# An antibody Fv against a Streptomyces acyl carrier protein

An aspartate in a short acidic loop was the landmark of this site, which also took in the helix leading into that loop. The target was an acyl carrier protein from an unclassified Streptomyces, possibly one domain of a larger protein.

Target: MNSENALEAITQVIRQLSEEQDQPIDHDTRLNEDLGLDSLSQIEVITSVEKLLSLTVPDDQVAKIRTVGDIVTVVLALSR

Starting Fv: VH: EVQLQESGPSLVKPSQTLSLTCSVTGDSVTSIGVSWIRKFPGNKLEYMGYINRKGKPSYHPSLKSRISITRDTSKNQHYLQLSSVTTEDTATYYCANFRRHYWGEGTLVTVSA VL: DIVLTQSPATLSVTPGDSVSLSCRASQSVFTQLHWYQQKSHESPRLLIKYASTLESGIPSRFSGSGSGTDFTLSINSVETEDFGMYFCQQSMKFPRTFGGGTKLEIK

Every structure and outcome here is a computed prediction, and none rests on measured binding. HC and LC mark the antibody's heavy and light chains, numbered sequentially rather than by an antibody scheme; residues without a prefix belong to the target.

## CDR-L3 and its neighbours on the helix and loop

Grafting LC Met92→Leu onto the starting design improved its predicted grip. The methionine had rested against helix residues Glu8, Thr11 and Gln12. Leucine kept the latter two and added a backbone hydrogen bond to Arg15, while LC Gln27 and LC Lys93 picked up Glu8 and LC Phe30 reached Ala9. The shorter, branched side chain may have let both loops settle against the helix. This mutant became the running best.

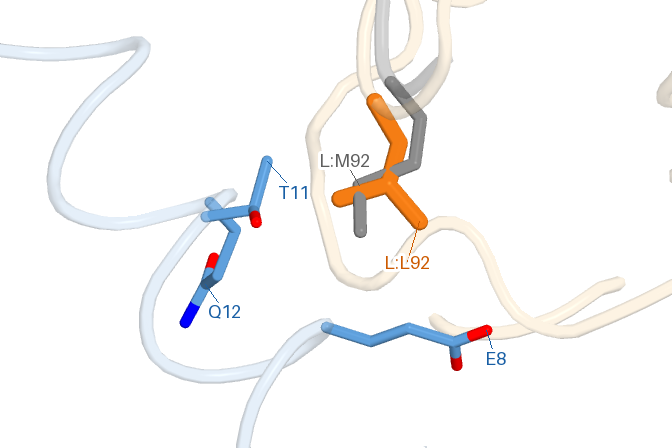
LC Met92→Leu beside Glu8, Thr11 and Gln12, with the old side chain gray, the new one orange and target residues blue. These views use one predicted model apiece and draw its polar contacts as dashes; the text follows the consensus of the predictions, so the two can differ.

With HC Tyr50→His + HC Arg53→Gly, predicted binding was poorer. In CDR-H2, histidine still touched Asp22 but lost the tyrosine's hydrogen bond to Glu20 and its contact with Gln23. Glycine kept a backbone bond to Glu20 without the salt bridge. Weaker engagement of Glu20 was a plausible cause, though the two changes could not be separated.

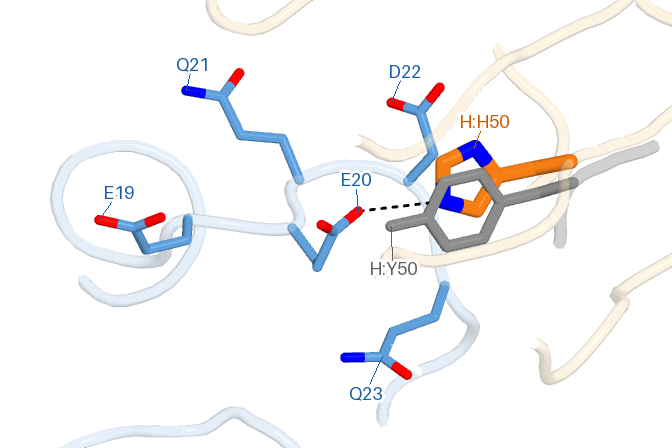
HC Tyr50→His near Glu20, Asp22 and Gln23.

Swapping in LC Phe30→Thr + LC Ser91→Tyr gave a weaker predicted binder. Threonine, in CDR-L1, hydrogen-bonded to Gln12 but left Ala9. Where serine had offered a backbone bond to Arg15, tyrosine contacted Arg15, Gln21 and Asp22. Meanwhile LC Gln27 and LC Lys93 let go of Glu8, so the new contacts apparently did not repay the losses along the helix.

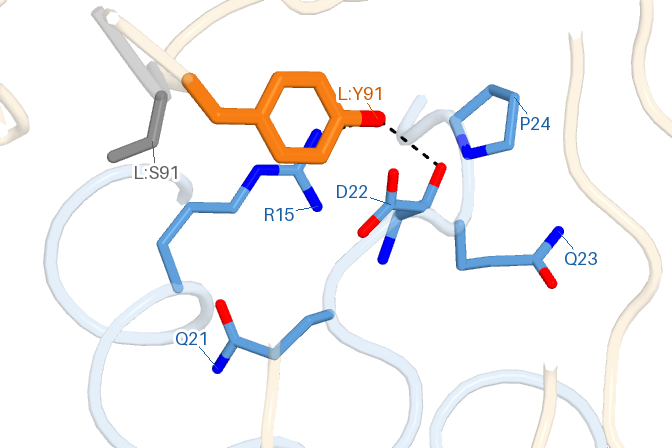
LC Ser91→Tyr near Arg15, Gln21 and Asp22.

## The HC loops facing the acidic stretch

With HC Arg99→Gly adopted, the target was predicted to be held more weakly. This CDR-H3 arginine had formed a salt bridge with Glu19, bonded to the Gln16 backbone and lain against Gln21. Glycine merely grazed Gln21, and the bond from HC Tyr47 to Asp22 also went. A long, positive side chain seemed to suit this acidic loop.

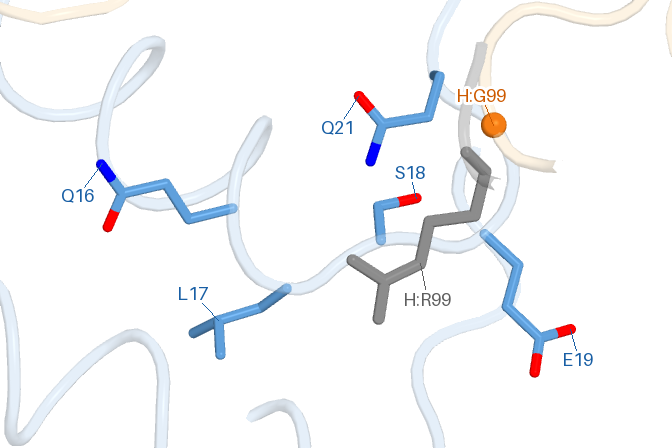
HC Arg99→Gly near Gln16, Glu19 and Gln21.

For HC Ser58→Tyr, computed affinity was about level with the running best. Tyrosine kept the serine's contact with Pro24 and added packing and a hydrogen bond to Gln23. Those extra contacts at the edge of the site brought no clear benefit, and the serine stayed.

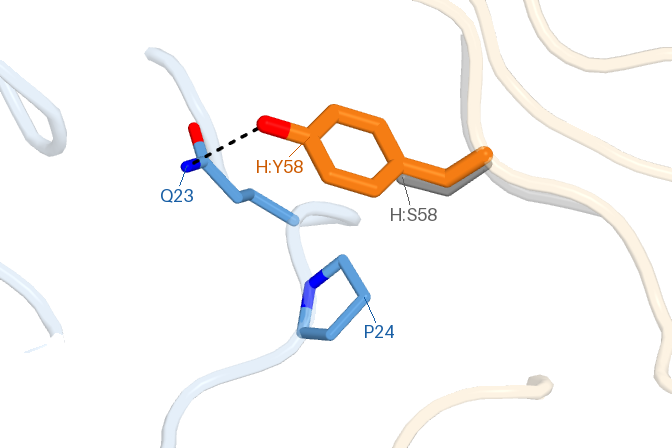
HC Ser58→Tyr beside Gln23 and Pro24.

Grafting HC Arg53→Ile onto the running best loosened its modelled grip. Arginine had lain along Glu19 and Glu20, holding the latter by a salt bridge and a backbone bond. Isoleucine made no lasting contact, so these interactions were probably lost with nothing in return.

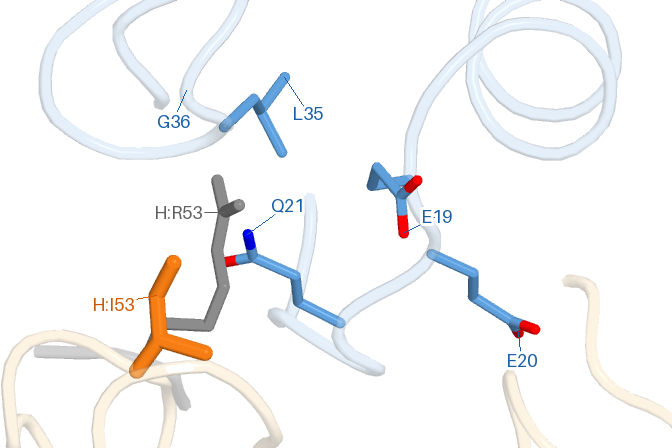
HC Arg53→Ile near Glu19 and Glu20.

When HC Arg53→Phe + LC Arg96→Leu were made together, predicted binding was better. Phenylalanine left the two glutamates and only brushed Glu33, Asp34 and Gly36. In CDR-L3, leucine gave up the arginine's salt bridge to Asp22 and hydrogen bond to Gln21, resting against Gln21 instead.

CDR-H3 rearranged too: HC Phe98 gained packing and a backbone bond to Gln21, while HC Arg99 bonded to the Ser18 backbone. Both it and HC Arg100 lost their salt bridges to Glu19. A closer fit around Gln21 may have outweighed the lost charge pairs, but neither change could be credited alone. Both were carried forward.

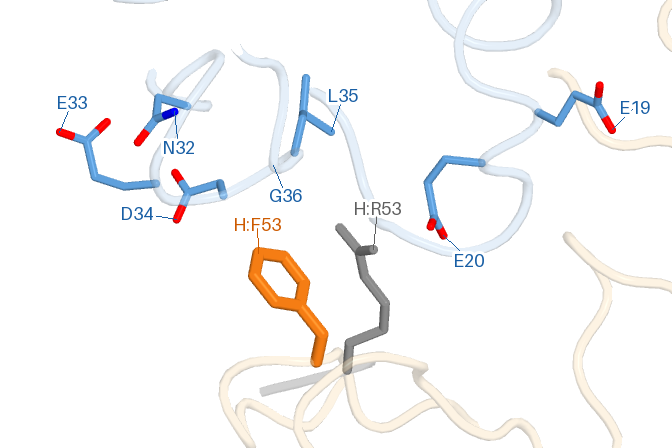
HC Arg53→Phe near Glu19, Glu20, Glu33, Asp34 and Gly36.

Swapping HC Arg99→Gly into this new background produced a much weaker predicted binder. The arginine's Ser18 bond and Glu19 packing gave way to glancing contacts, HC Tyr47 left Asp22, and HC Phe98 lost its bond to Gln21. Since the arginine mattered even without a salt bridge, its reach and support of neighbouring contacts probably counted, beyond any charge pairing.

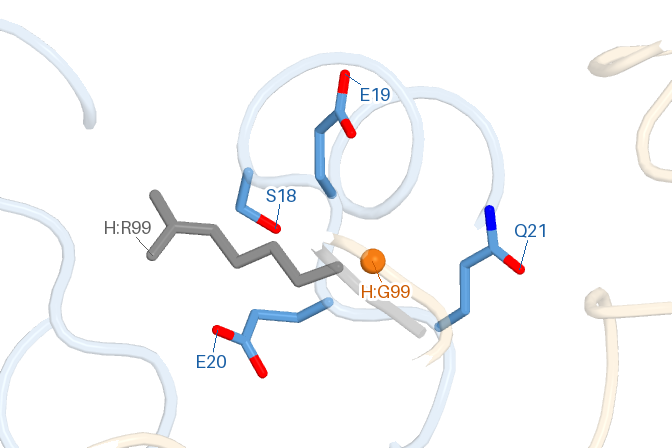
HC Arg99→Gly near Ser18, Glu19 and Gln21.

With HC Phe98→Leu in place, the target was expected to be held far more weakly. Phenylalanine had covered Gln21 and Asp22 and bonded to Gln21 through its backbone. Leucine retained only Asp22, and LC Leu96 lost Gln21 as well. Hydrophobicity alone seemed insufficient without the broad ring.

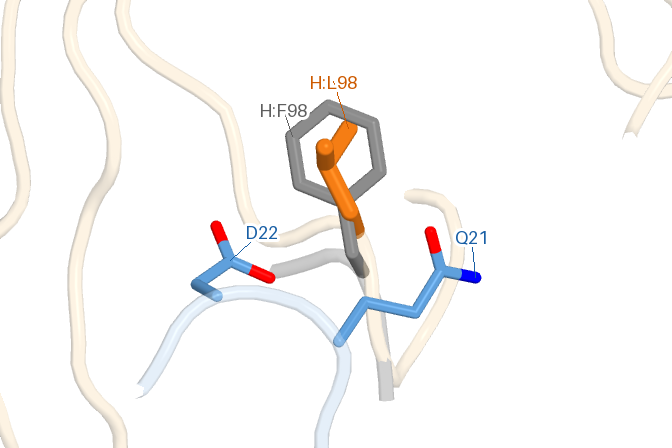
HC Phe98→Leu beside Gln21 and Asp22.

## CDR-L1 and CDR-H3 across the helix and loop

Predicted affinity for HC Phe98→Leu + LC Phe30→Leu fell far below the running best. The changes removed one ring from Gln21 and Asp22 and another from Glu8, Ala9 and Gln12. No reliable pose emerged, so the new contacts could not be read.

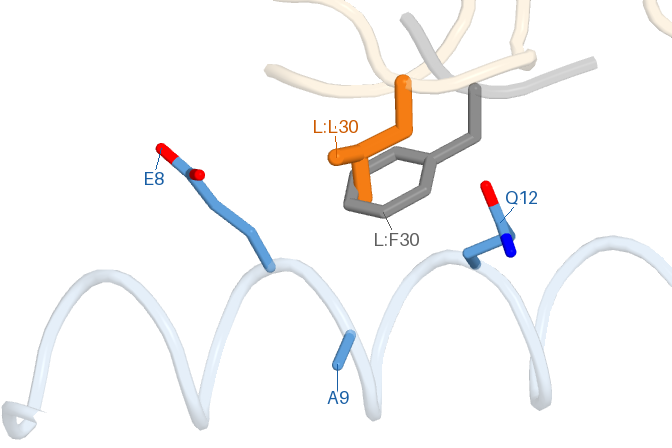
LC Phe30→Leu, from the double mutant, near Glu8, Ala9 and Gln12.

Grafting LC Phe30→Leu alone onto the running best greatly loosened its predicted grip. Leucine kept Glu8 and Gln12 but, like threonine earlier, missed Ala9. LC Thr31 took over bonding to Gln12 from LC Gln32, and HC Phe98 lost its bond to Gln21. The ring probably seated the helix in a way the smaller side chains could not.

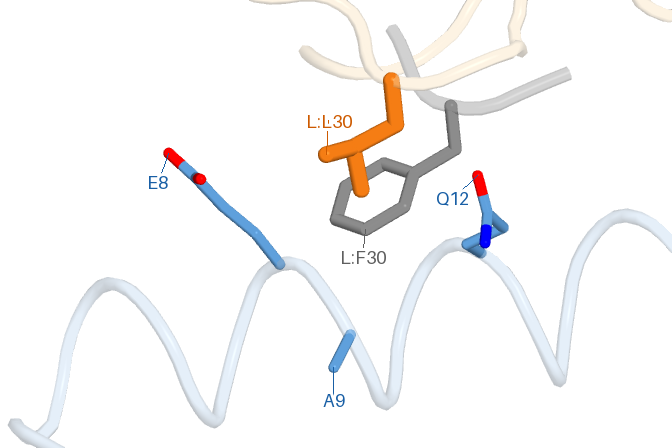
LC Phe30→Leu near Glu8, Ala9 and Gln12.

With LC Gln32→Trp, modelled binding was far poorer. Glutamine had fitted against Gln12 and Arg15, bonding to the Gln12 backbone. The mutant could not be placed with confidence, so crowding by the bulky indole was only a guess.

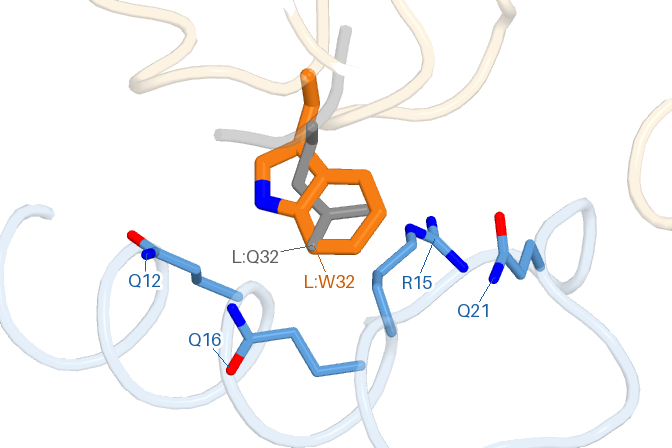
LC Gln32→Trp near Gln12, Arg15 and Gln16.

Swapping in HC Phe98→Lys left a much weaker predicted binder. Lysine abandoned Gln21 and Asp22 for a salt bridge with Glu20, and HC Arg100 paired with Asp22. However, LC His34 and LC Gln89 both lost Gln21. As with leucine, removing the ring seemed to undo the fit around Gln21, and new charge pairs did not compensate.

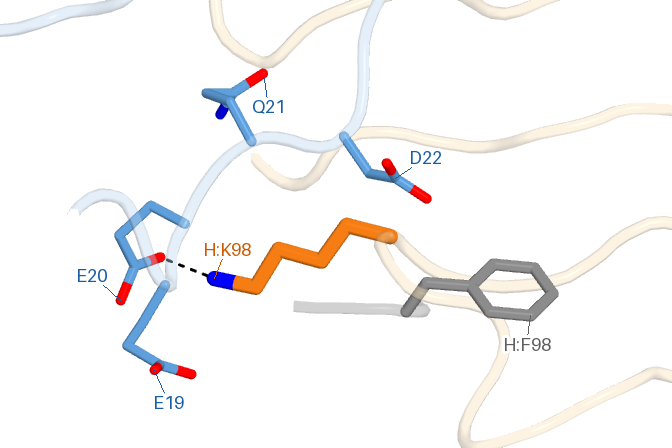
HC Phe98→Lys near Glu20, Gln21 and Asp22.

## CDR-H2 and the LC residues around Gln21

With HC Asn52→Ser + LC Gln89→Arg adopted, the predicted hold was far weaker. Asparagine had hydrogen-bonded to Gln23 and glutamine to Gln21; their replacements only skimmed Glu20 and Gln21, respectively. HC Phe98 and LC His34 also came away from Gln21. Serine may have been too short or arginine too long, but their shares were unresolved.

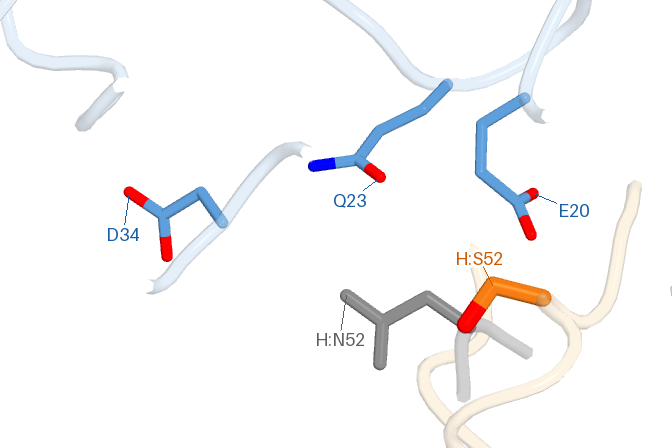
HC Asn52→Ser near Glu20 and Gln23.

For HC Lys54→Val, computed affinity dropped far below the running best. The lysine had made only faint contact with Glu33, and the mutant gave no dependable pose. The contacts did not explain so large a loss, although charge or CDR-H2 shape might have contributed.

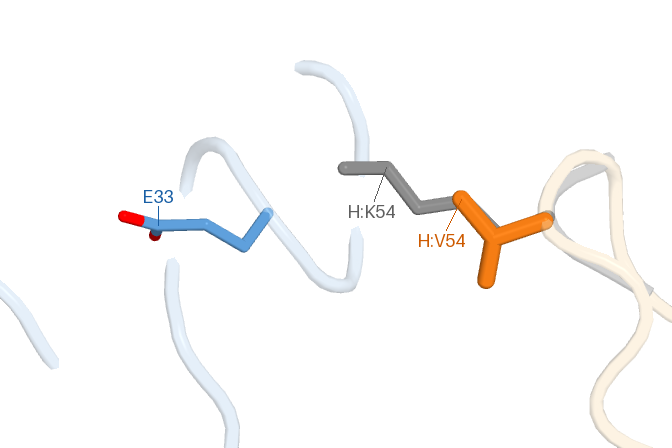
HC Lys54→Val laid onto the earlier design's pose, near Glu33.

Grafting LC Gln32→Ile onto the running best tightened its predicted grip. Isoleucine gave up the bond to the Gln12 backbone but extended the packing from Gln12 and Arg15 to Gln16. LC His34 gained a bond to Gln21, HC Phe98 moved its backbone bond to Asp22, and HC Tyr47 left Asp22. Unlike tryptophan, a compact hydrophobe apparently fitted against the aliphatic stems of these polar helix residues. The change was kept.

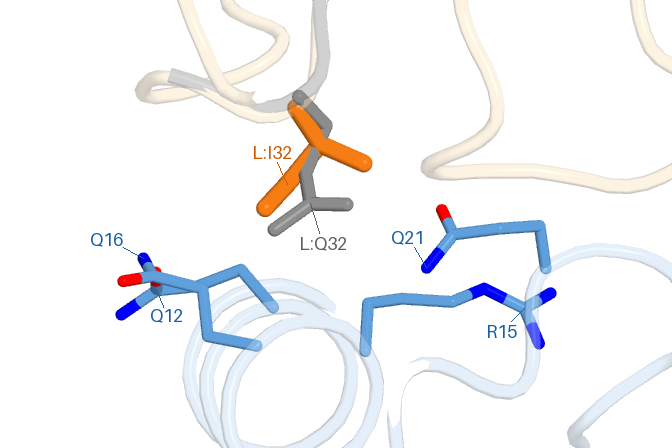
LC Gln32→Ile beside Gln12, Arg15 and Gln16.

When LC Thr31→Glu + LC Leu96→Arg were made, predicted binding was much poorer. Glutamate lost the threonine's hydrogen bond to Gln16 and brought negative charge toward an acidic target. Arginine regained the Asp22 salt bridge, where leucine had made only light contact, but HC Phe98 lost Gln21 and Asp22. Arginine may have competed with that ring, though the glutamate could also have been responsible. Neither change was retained.

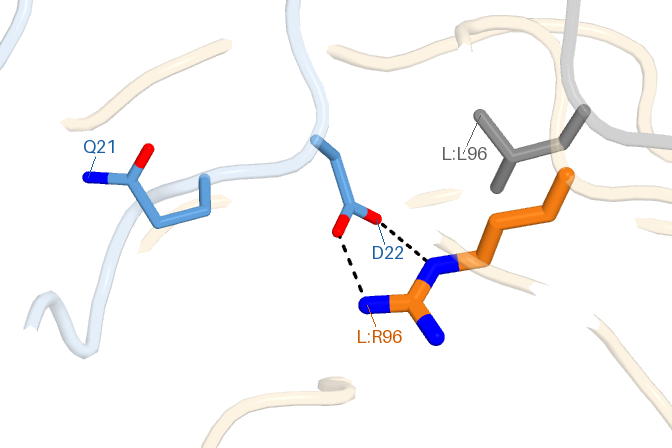
LC Leu96→Arg beside Gln21 and Asp22.

## The interface as a whole

The best design combined HC Arg53→Phe + LC Gln32→Ile + LC Met92→Leu + LC Arg96→Leu. It was predicted to bind far better than the starting Fv, with a confidently modelled interface.

Final Fv: VH: EVQLQESGPSLVKPSQTLSLTCSVTGDSVTSIGVSWIRKFPGNKLEYMGYINFKGKPSYHPSLKSRISITRDTSKNQHYLQLSSVTTEDTATYYCANFRRHYWGEGTLVTVSA VL: DIVLTQSPATLSVTPGDSVSLSCRASQSVFTILHWYQQKSHESPRLLIKYASTLESGIPSRFSGSGSGTDFTLSINSVETEDFGMYFCQQSLKFPLTFGGGTKLEIK

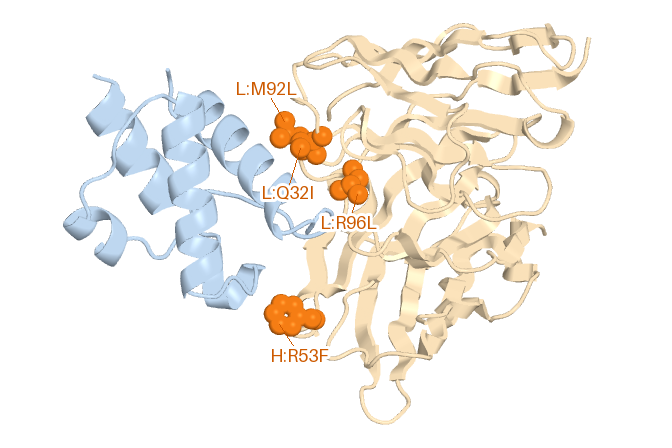
The whole final complex, with the target pale blue, the binder pale orange and side chains that differ from the start as orange spheres.

Along the helix, the predictions favored shaped nonpolar contacts: an aromatic ring at LC 30 over Glu8, Ala9 and Gln12, isoleucine at LC 32, and leucine at LC 92. At the loop, they favored phenylalanine at HC 98 against Gln21 and Asp22, with a long arginine at HC 99. HC Ser35, HC Tyr50, HC Asn52, LC His34 and LC Ser91 supplied hydrogen bonds to the loop. Lysine was preferred to valine at HC 54, while HC 58 accepted serine or tyrosine. HC Phe53 and LC Leu96 were supported only as a pair.

The predictions argued against shrinking either key ring, stripping the side chain from HC 99, or putting tryptophan at LC 32. Despite the target's acidity, they did not reward salt bridges gained at the expense of the fit around Gln21 and Asp22.